# Side-chain swaps in a minibinder against YbeY

The surface this binder covers on endoribonuclease YbeY, from a Gammaproteobacteria bacterium, takes in several beta strands along with neighboring helices and loops. It presents a mixture of nonpolar, polar and charged side chains to a helical minibinder of 91 residues. Every structure and binding change described here is a computer prediction rather than an experimental observation.

Target sequence: MKVKVEISDHSTGHWVPNDKLCRNWIEHAMRGANRESPVTVSLCFVDAGESEQLNRRYRDRQYPADVLSFPSAMPAALREQLDSEPLGDIVVCAELAQREALSRDKPVDHHWAHLVIHGCLHLLGYDHAAHKDAADMEKIEIEILRNLGIPDPYLVS

Starting binder sequence: MSDEEALEVLRKQKAKVEKNKEADPGLKHTAIALLDYMMDIVKKGMGMLAYLSFINSKQFRFLVDLAIGVDPDMETVYEIFMQYLKEVFEQ

Structure prediction before any mutation:
Amino acid sequence: MKVKVEISDHSTGHWVPNDKLCRNWIEHAMRGANRESPVTVSLCFVDAGESEQLNRRYRDRQYPADVLSFPSAMPAALREQLDSEPLGDIVVCAELAQREALSRDKPVDHHWAHLVIHGCLHLLGYDHAAHKDAADMEKIEIEILRNLGIPDPYLVS
Amino acid sequence: MSDEEALEVLRKQKAKVEKNKEADPGLKHTAIALLDYMMDIVKKGMGMLAYLSFINSKQFRFLVDLAIGVDPDMETVYEIFMQYLKEVFEQ
């Protein structure tokens, strides 16, 4: 088993993906990022209050985030001792994900896939500080989503 | 327990491991890296939900077990660290 996904649901009252969808999305993200080594990813679904608390404490923001990524930040000396690299945690706000999908006229599962894949790419080190620019990360996201049968999320309507 | 009290426990254990001239150098390096990782979690205010999945995992326990091989007091330090994290989440 190449990818292990640990899922925790702290949310209420909004649609959340099942385990099978989450694993499939993260597996596609790993393949799209050309990552073959064994990894473990934690995926957590939260409500807006918990999302805001995390965003406040971690990024000094006073509002919820649709997705947050927390890399394990594990030094190489520790990673080398493990059979599977713990990449870190992806936290998705279920309420905000649903609200954003509705406002953008997207199926909620399509928007969730984008958020989870986006979060996974951040755990893998794709961001403006670590890579060329946001356009490169978006190209990878579009290709991963296309392989899942999901339309380009960056098309302006 | 305060953040500074937790850091002091970790610093004392790191100094003790560093002074151990009898331990296998590779395991010693791992134990020091683990203690530094724990201290970084404390310094960043790691009362955040997100790191608990790994910290409660069999993978983390395995790293602790390697460090116990250097100094059995690592078990006590691990227990103190885990209690500290529990208290931070309960605030």

Each step makes one swap in the best design so far, called the reference, and compares the result with it. The starting binder is the first reference.

Step 1. Once valine is introduced in place of the binder's Tyr37, the predicted interaction with the target weakens. From helix 2, the tyrosine lies against the target's Ser72, Met74, Pro75 and Leu78 and hydrogen-bonds to the Ser72 backbone. Valine reaches only Pro75, and the binder shifts on the target. A short, branched side chain probably cannot cover this largely nonpolar patch as a broad ring does. Tyr37 stays.

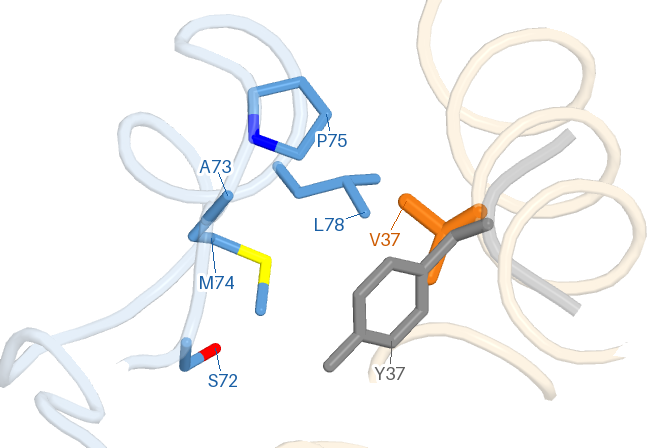
Valine in place of binder Tyr37 near target Ser72, Met74, Pro75 and Leu78, with the old side chain gray, the new one orange and target residues blue. Throughout, dashed lines are the polar contacts of just the one model drawn; the text goes by what most predictions agree on, which may be fewer bonds.

Step 2. Serine in place of Ala33, also in the binder's helix 2, has a neutral influence on predicted binding. Both small side chains touch the target's Leu78, and the added hydroxyl finds no hydrogen-bond partner on the target. Elsewhere, binder His29 meets target Ala77 and the backbone of binder Val88 bonds to target Arg57, without evident benefit. The reference is unchanged.

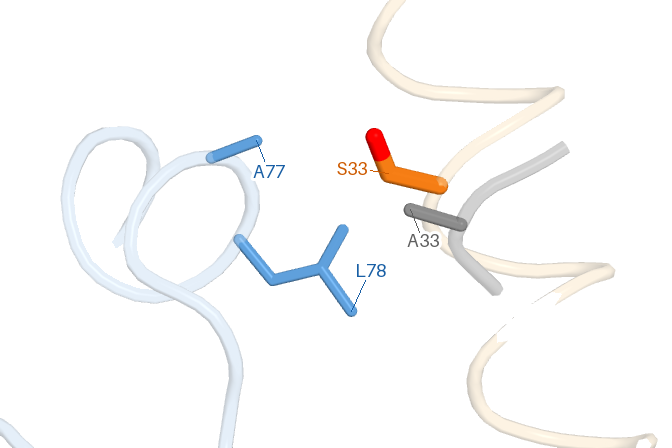
Serine in place of binder Ala33, with target Ala77 and Leu78.

Step 3. The variant with tyrosine in place of the binder's Phe89 is set against the reference, and its predicted binding is far superior. The phenylalanine, in helix 5, has no steady contact with the target. Tyrosine rests against the target's Glu50 and hydrogen-bonds to it, a natural pairing of a hydroxyl donor with a carboxylate.

In helix 3, binder Met46 and Leu49 also gain contact with target Tyr58, and binder Met48 with target Gln53. Binder Tyr37 gives up its bond to target Ser72, and binder Phe62 leaves target Gln81. The gain may therefore reflect both the new bond and a better seating of helix 3. This variant becomes the reference.

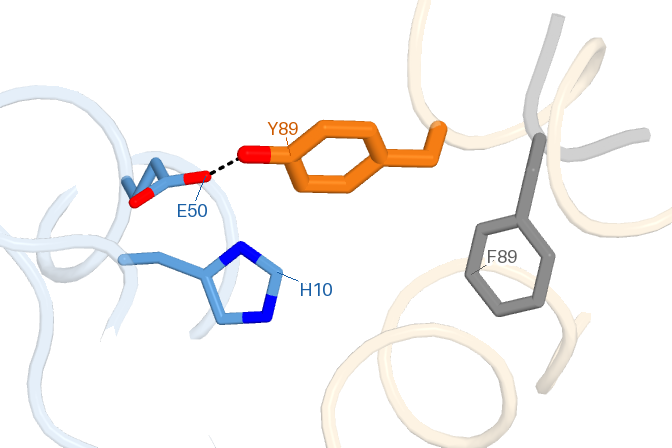
Tyrosine in place of binder Phe89, with target His10 and Glu50.

Step 4. For the variant with methionine in place of the binder's Leu52, computed affinity is far lower than the reference's. This helix 3 leucine nestles against the target's His10 and Leu54, while its backbone hydrogen-bonds to target Ser8. Methionine holds no steady contact. Binder Leu49, Ser53 and Lys58 also lose contacts with target Tyr58, Asp89 and Glu6, respectively, although binder Phe62 returns to target Gln81. Both side chains are nonpolar, so leucine's branched shape seems to matter. The swap is discarded.

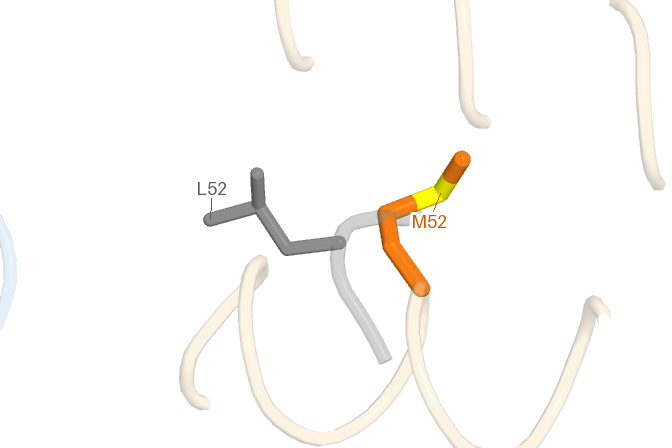
Methionine in place of binder Leu52, with the old binder laid onto the new pose and no target residue near enough to draw.

Step 5. With threonine tried in place of the binder's Leu52, binding drops sharply, per the model. Threonine likewise keeps none of leucine's contacts, and the binder moves. Binder Met46 and Leu49 leave target Tyr58, while binder Met48 trades target Gln53 for Tyr58 and binder Tyr37 recovers its bond to target Ser72. Neither a flexible chain nor a short polar one stands in for leucine, which suggests that a close fit here positions helix 3. Leu52 stays.

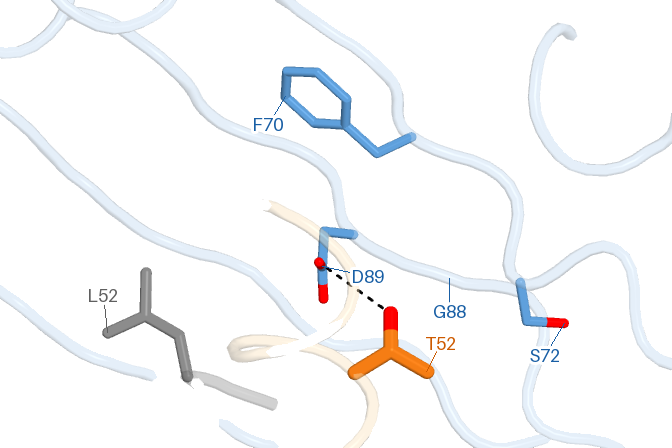
Threonine in place of binder Leu52, with the old binder laid onto the new pose and target Phe70, Ser72, Gly88 and Asp89 drawn.

Step 6. As a result of tryptophan in place of the binder's Gln59, predicted affinity is neither gained nor lost. From helix 4, glutamine hydrogen-bonds to the target's Thr40 and Ser84 and touches Leu82. Tryptophan gives up those bonds but spreads over target Thr40, Met74, Leu82 and Pro86, and its backbone bonds to Glu6. Among other rearrangements, binder Phe54 and Leu63 lose target Met74, while binder Tyr89 bonds to target His10. The new contacts appear merely to offset the old, and Gln59 is kept.

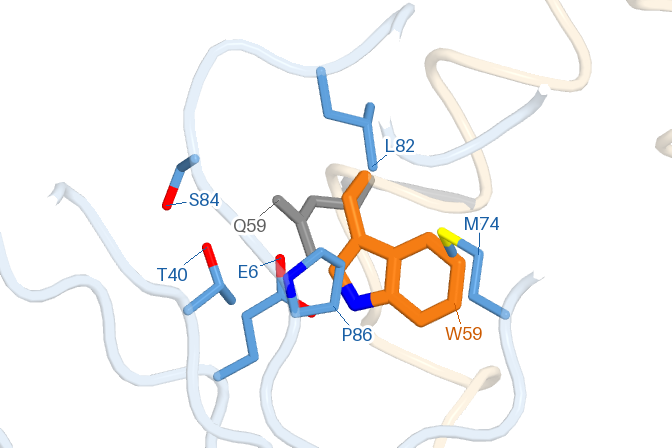
Tryptophan in place of binder Gln59, with target Glu6, Thr40, Met74, Leu82, Ser84 and Pro86.

Step 7. Once methionine takes the place of the binder's Ala33, the modelled interaction strengthens. Alanine touches only the target's Leu78, whereas the longer methionine reaches Ala77 as well, plausibly covering more of that helix. Farther away, binder Asn56 gains hydrogen bonds to target Ser8 and the Ile7 backbone, and the backbone of binder Leu49 bonds to target Tyr58. Binder Ser53 loses close packing with target Asp89, and binder Phe54 with target Met74. The new reference carries both Met33 and Tyr89.

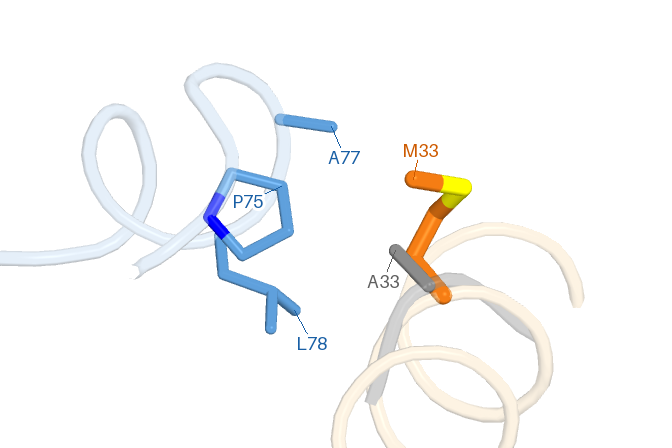
Methionine in place of binder Ala33, with target Pro75, Ala77 and Leu78.

Step 8. Valine in place of Thr30, in the binder's helix 2, strongly disfavors predicted binding. Threonine only grazes the target's Leu78 and Gln81, while the similarly sized valine settles against Gln81. Binder Phe54 gains target Met74 and Pro86, but binder Asn56 loses its bonds to target Ile7 and Ser8, and binder Met48 leaves target Glu50. The local contacts do not explain so large a penalty. Thr30 stays.

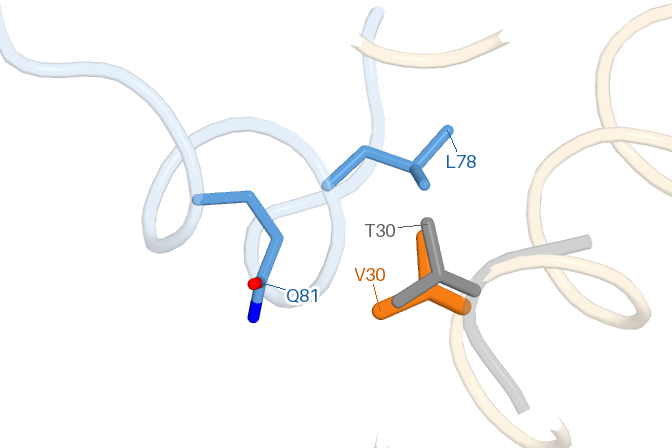
Valine in place of binder Thr30, with target Leu78 and Gln81.

Step 9. Set against the reference, the variant with glutamate in place of the binder's Tyr37 is predicted to bind far more weakly. The tyrosine now covers the target's Ala73, Met74, Pro75 and Leu78. With glutamate, the binder cannot be placed reliably, so no new contacts can be described. Losing the ring is a likely cause, and a charge would be poorly suited to this nonpolar patch. The swap is dropped.

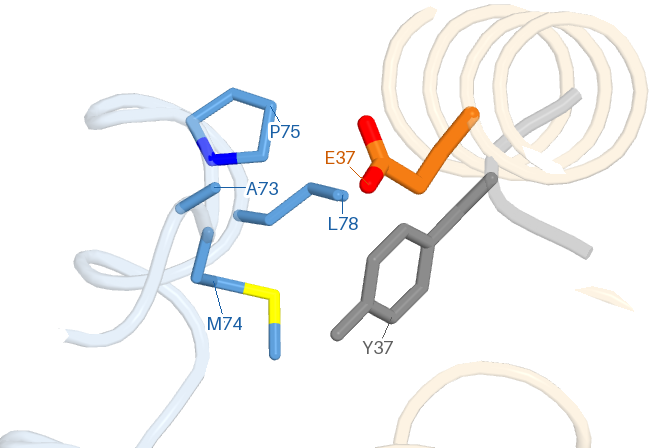
Glutamate in place of binder Tyr37, with target Ala73, Met74, Pro75 and Leu78.

Step 10. The variant with glutamine in place of the binder's Met33 has a computed affinity similar to the reference's. Glutamine touches the same target residues, Ala77 and Leu78, despite its polar tip. Since serine behaves like alanine here and glutamine like methionine, reach seems to count for more than polarity. With no clear gain, Met33 remains.

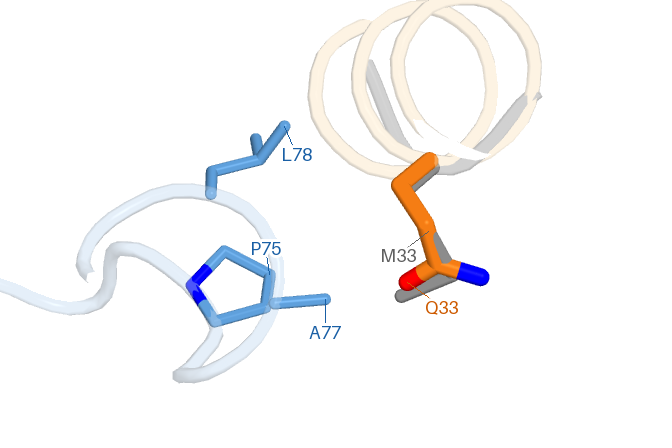
Glutamine in place of binder Met33, with target Pro75, Ala77 and Leu78.

Step 11. When serine is tried in place of the binder's Leu49, modelled binding falls steeply. This helix 3 leucine sits against the target's Tyr58, Phe70 and Asp89, with its backbone bonded to Tyr58. Serine retains only Phe70. The backbones of binder Met46 and Gly47 now bond to target Tyr58, but binder Leu52 loses target Ser8 and Val46, and binder Tyr37 loses target Ala73. A small polar residue probably leaves this aromatic site underfilled. The reference stands.

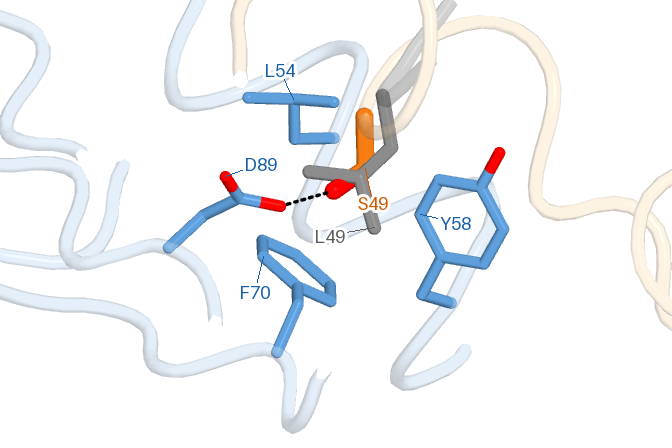
Serine in place of binder Leu49, with target Leu54, Tyr58, Phe70 and Asp89.

Step 12. As a result of histidine in place of the binder's Leu49, much predicted affinity is lost. Histidine reaches the target's Tyr58 and Phe70 but lacks the Asp89 contact and the backbone bond. Binder Met48 trades target Glu50 for Tyr58, and binder Leu52 parts from target Ser8 and His10. Bulk alone is apparently not enough: both polar replacements disturb Leu52, suggesting that the site needs leucine's nonpolar character, its shape, or both. Leu49 stays.

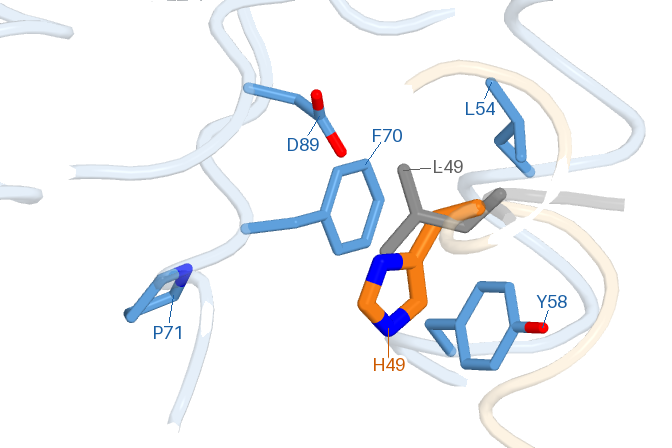
Histidine in place of binder Leu49, with target Leu54, Tyr58, Phe70, Pro71 and Asp89.

Step 13. Once methionine is introduced in place of the binder's Tyr37, the predicted interaction weakens greatly. The ring's coverage of target Ala73, Met74, Pro75 and Leu78 is given up, and no trustworthy bound arrangement emerges. Methionine is uncharged and nonpolar, so charge need not be the explanation for glutamate's result. The missing flat, rigid ring could account for both. Tyr37 is retained.

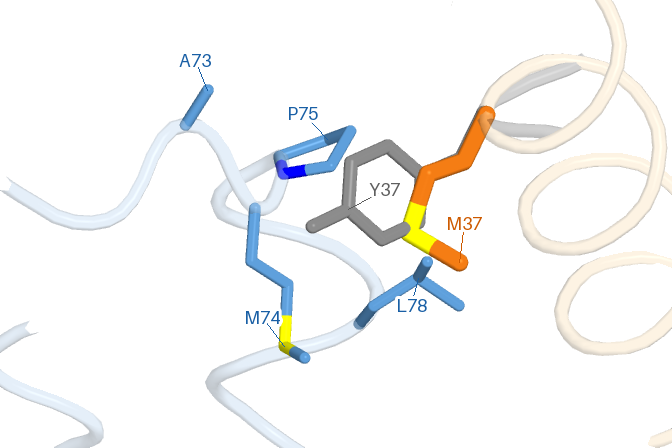
Methionine in place of binder Tyr37, with the variant laid onto the earlier design's pose beside target Ala73, Met74, Pro75 and Leu78.

Step 14. Valine in place of the binder's Tyr37, now alongside Met33 and Tyr89, heavily disfavors modelled binding. In the starting binder, valine still touched target Pro75, but here the position of the whole binder is uncertain. The swaps adopted since then evidently do not make up for tyrosine's coverage of the patch from target Ala73 to Leu78. The reference is unchanged.

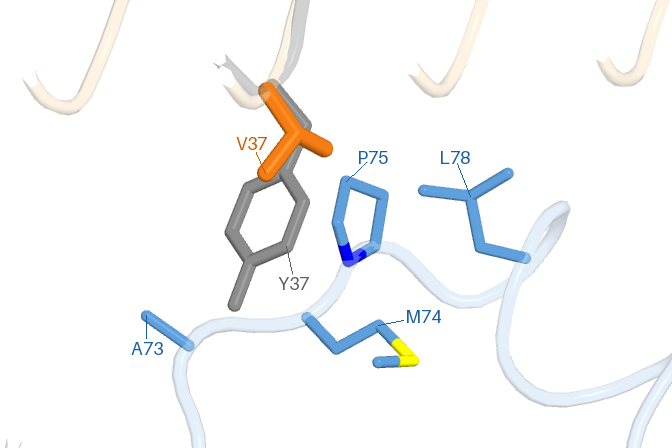
Valine in place of binder Tyr37, with the variant laid onto the earlier design's pose beside target Ala73, Met74, Pro75 and Leu78.

Step 15. The variant with threonine in place of the binder's Asn56 is about level with the reference in predicted binding. From the loop between helices 3 and 4, asparagine hydrogen-bonds to the target's Ser8 and the Ile7 backbone. Threonine simply leans against both residues. The bonds from binder Leu49 to target Tyr58 and from binder Ser57 to target Glu6 also disappear. These bonds seem dispensable here, perhaps because water can satisfy the same groups. Asn56 is kept.

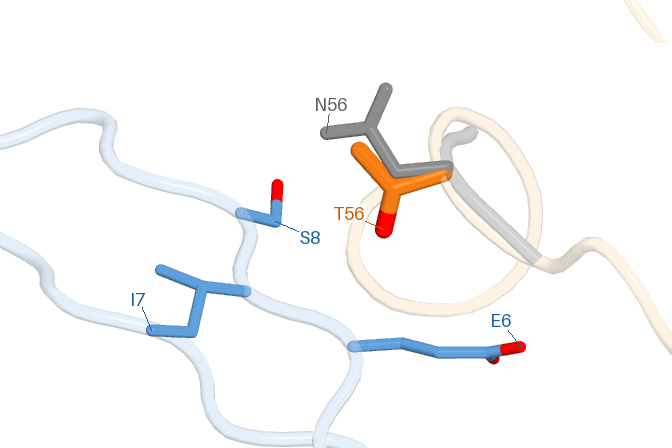
Threonine in place of binder Asn56, with target Glu6, Ile7 and Ser8.

Step 16. With tyrosine in place of the binder's Phe62, computed affinity is similar to that of the reference. Either ring, extending from helix 4, touches the target's Leu82, and the only contact gained is a distant bond from the backbone of binder Met48 to target Tyr58. The chemical change is the same as at binder position 89, but this hydroxyl finds no partner on the target, which may be why it adds little. Phe62 stays.

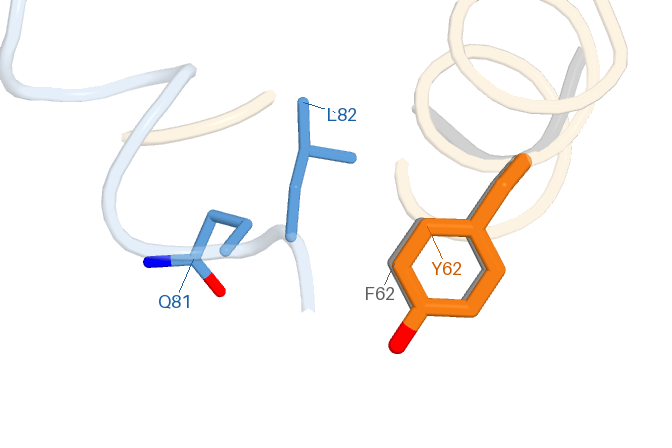
Tyrosine in place of binder Phe62, with target Gln81 and Leu82.

Step 17. With serine tried in place of the binder's Gly47, binding drops a long way, per the model. This helix 3 glycine only brushes the target's Tyr58, whereas serine presses against it and forms a backbone hydrogen bond. However, binder Gly45 and Met46 lose their own contacts with Tyr58, and binder Met48 leaves target Glu50. Even a small side chain may crowd this spot or restrict the backbone enough to displace its neighbors. Gly47 stays.

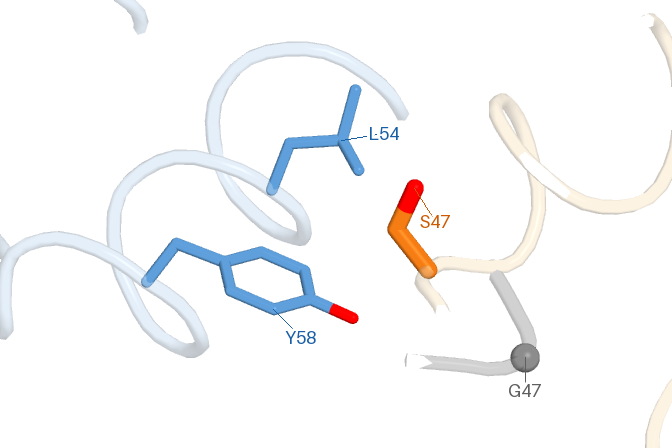
Serine in place of binder Gly47, with target Leu54 and Tyr58.

The best design overall is the one from step 7, with tyrosine in place of Phe89 and methionine in place of Ala33. It is predicted to bind far better than the starting binder, and its interface is modelled with confidence.

Final binder sequence: MSDEEALEVLRKQKAKVEKNKEADPGLKHTAIMLLDYMMDIVKKGMGMLAYLSFINSKQFRFLVDLAIGVDPDMETVYEIFMQYLKEVYEQ

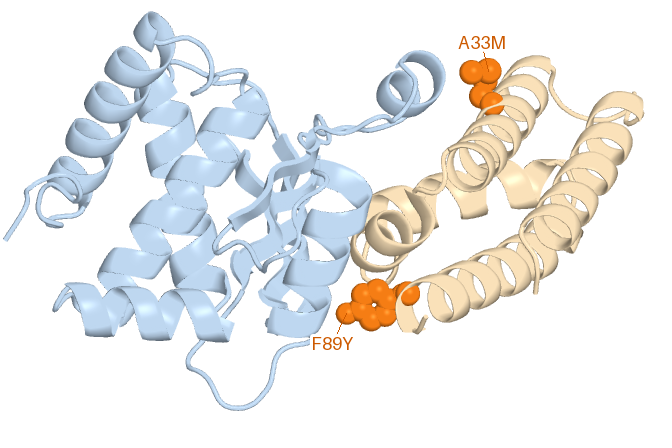
The whole final complex, with the target pale blue, the binder pale orange and the side chains that differ from the start shown as orange spheres.

For this target, the predictions favor a binder with well-fitted side chains in two regions. In helix 2, tyrosine at binder position 37 covers target Ala73, Met74, Pro75 and Leu78, with a long side chain at 33, methionine or glutamine, reaching Ala77. In helix 3, binder Leu49 meets target Tyr58 and Phe70, and binder Leu52 meets target His10, Val46 and Leu54. Tyrosine at binder position 89, facing target Glu50, brings the largest predicted gain. Binder positions 56, 59 and 62 are more forgiving, each accepting the alternative tried.

The predictions argue against removing the ring at binder position 37, making 49 polar, or replacing Leu52 even with another nonpolar residue such as methionine. They also favor keeping the binder's Gly47 and Thr30, although both hardly touch the target. At those positions, a swap that adds a local contact comes with losses elsewhere and much weaker predicted binding, so each swap is best judged across the whole interface.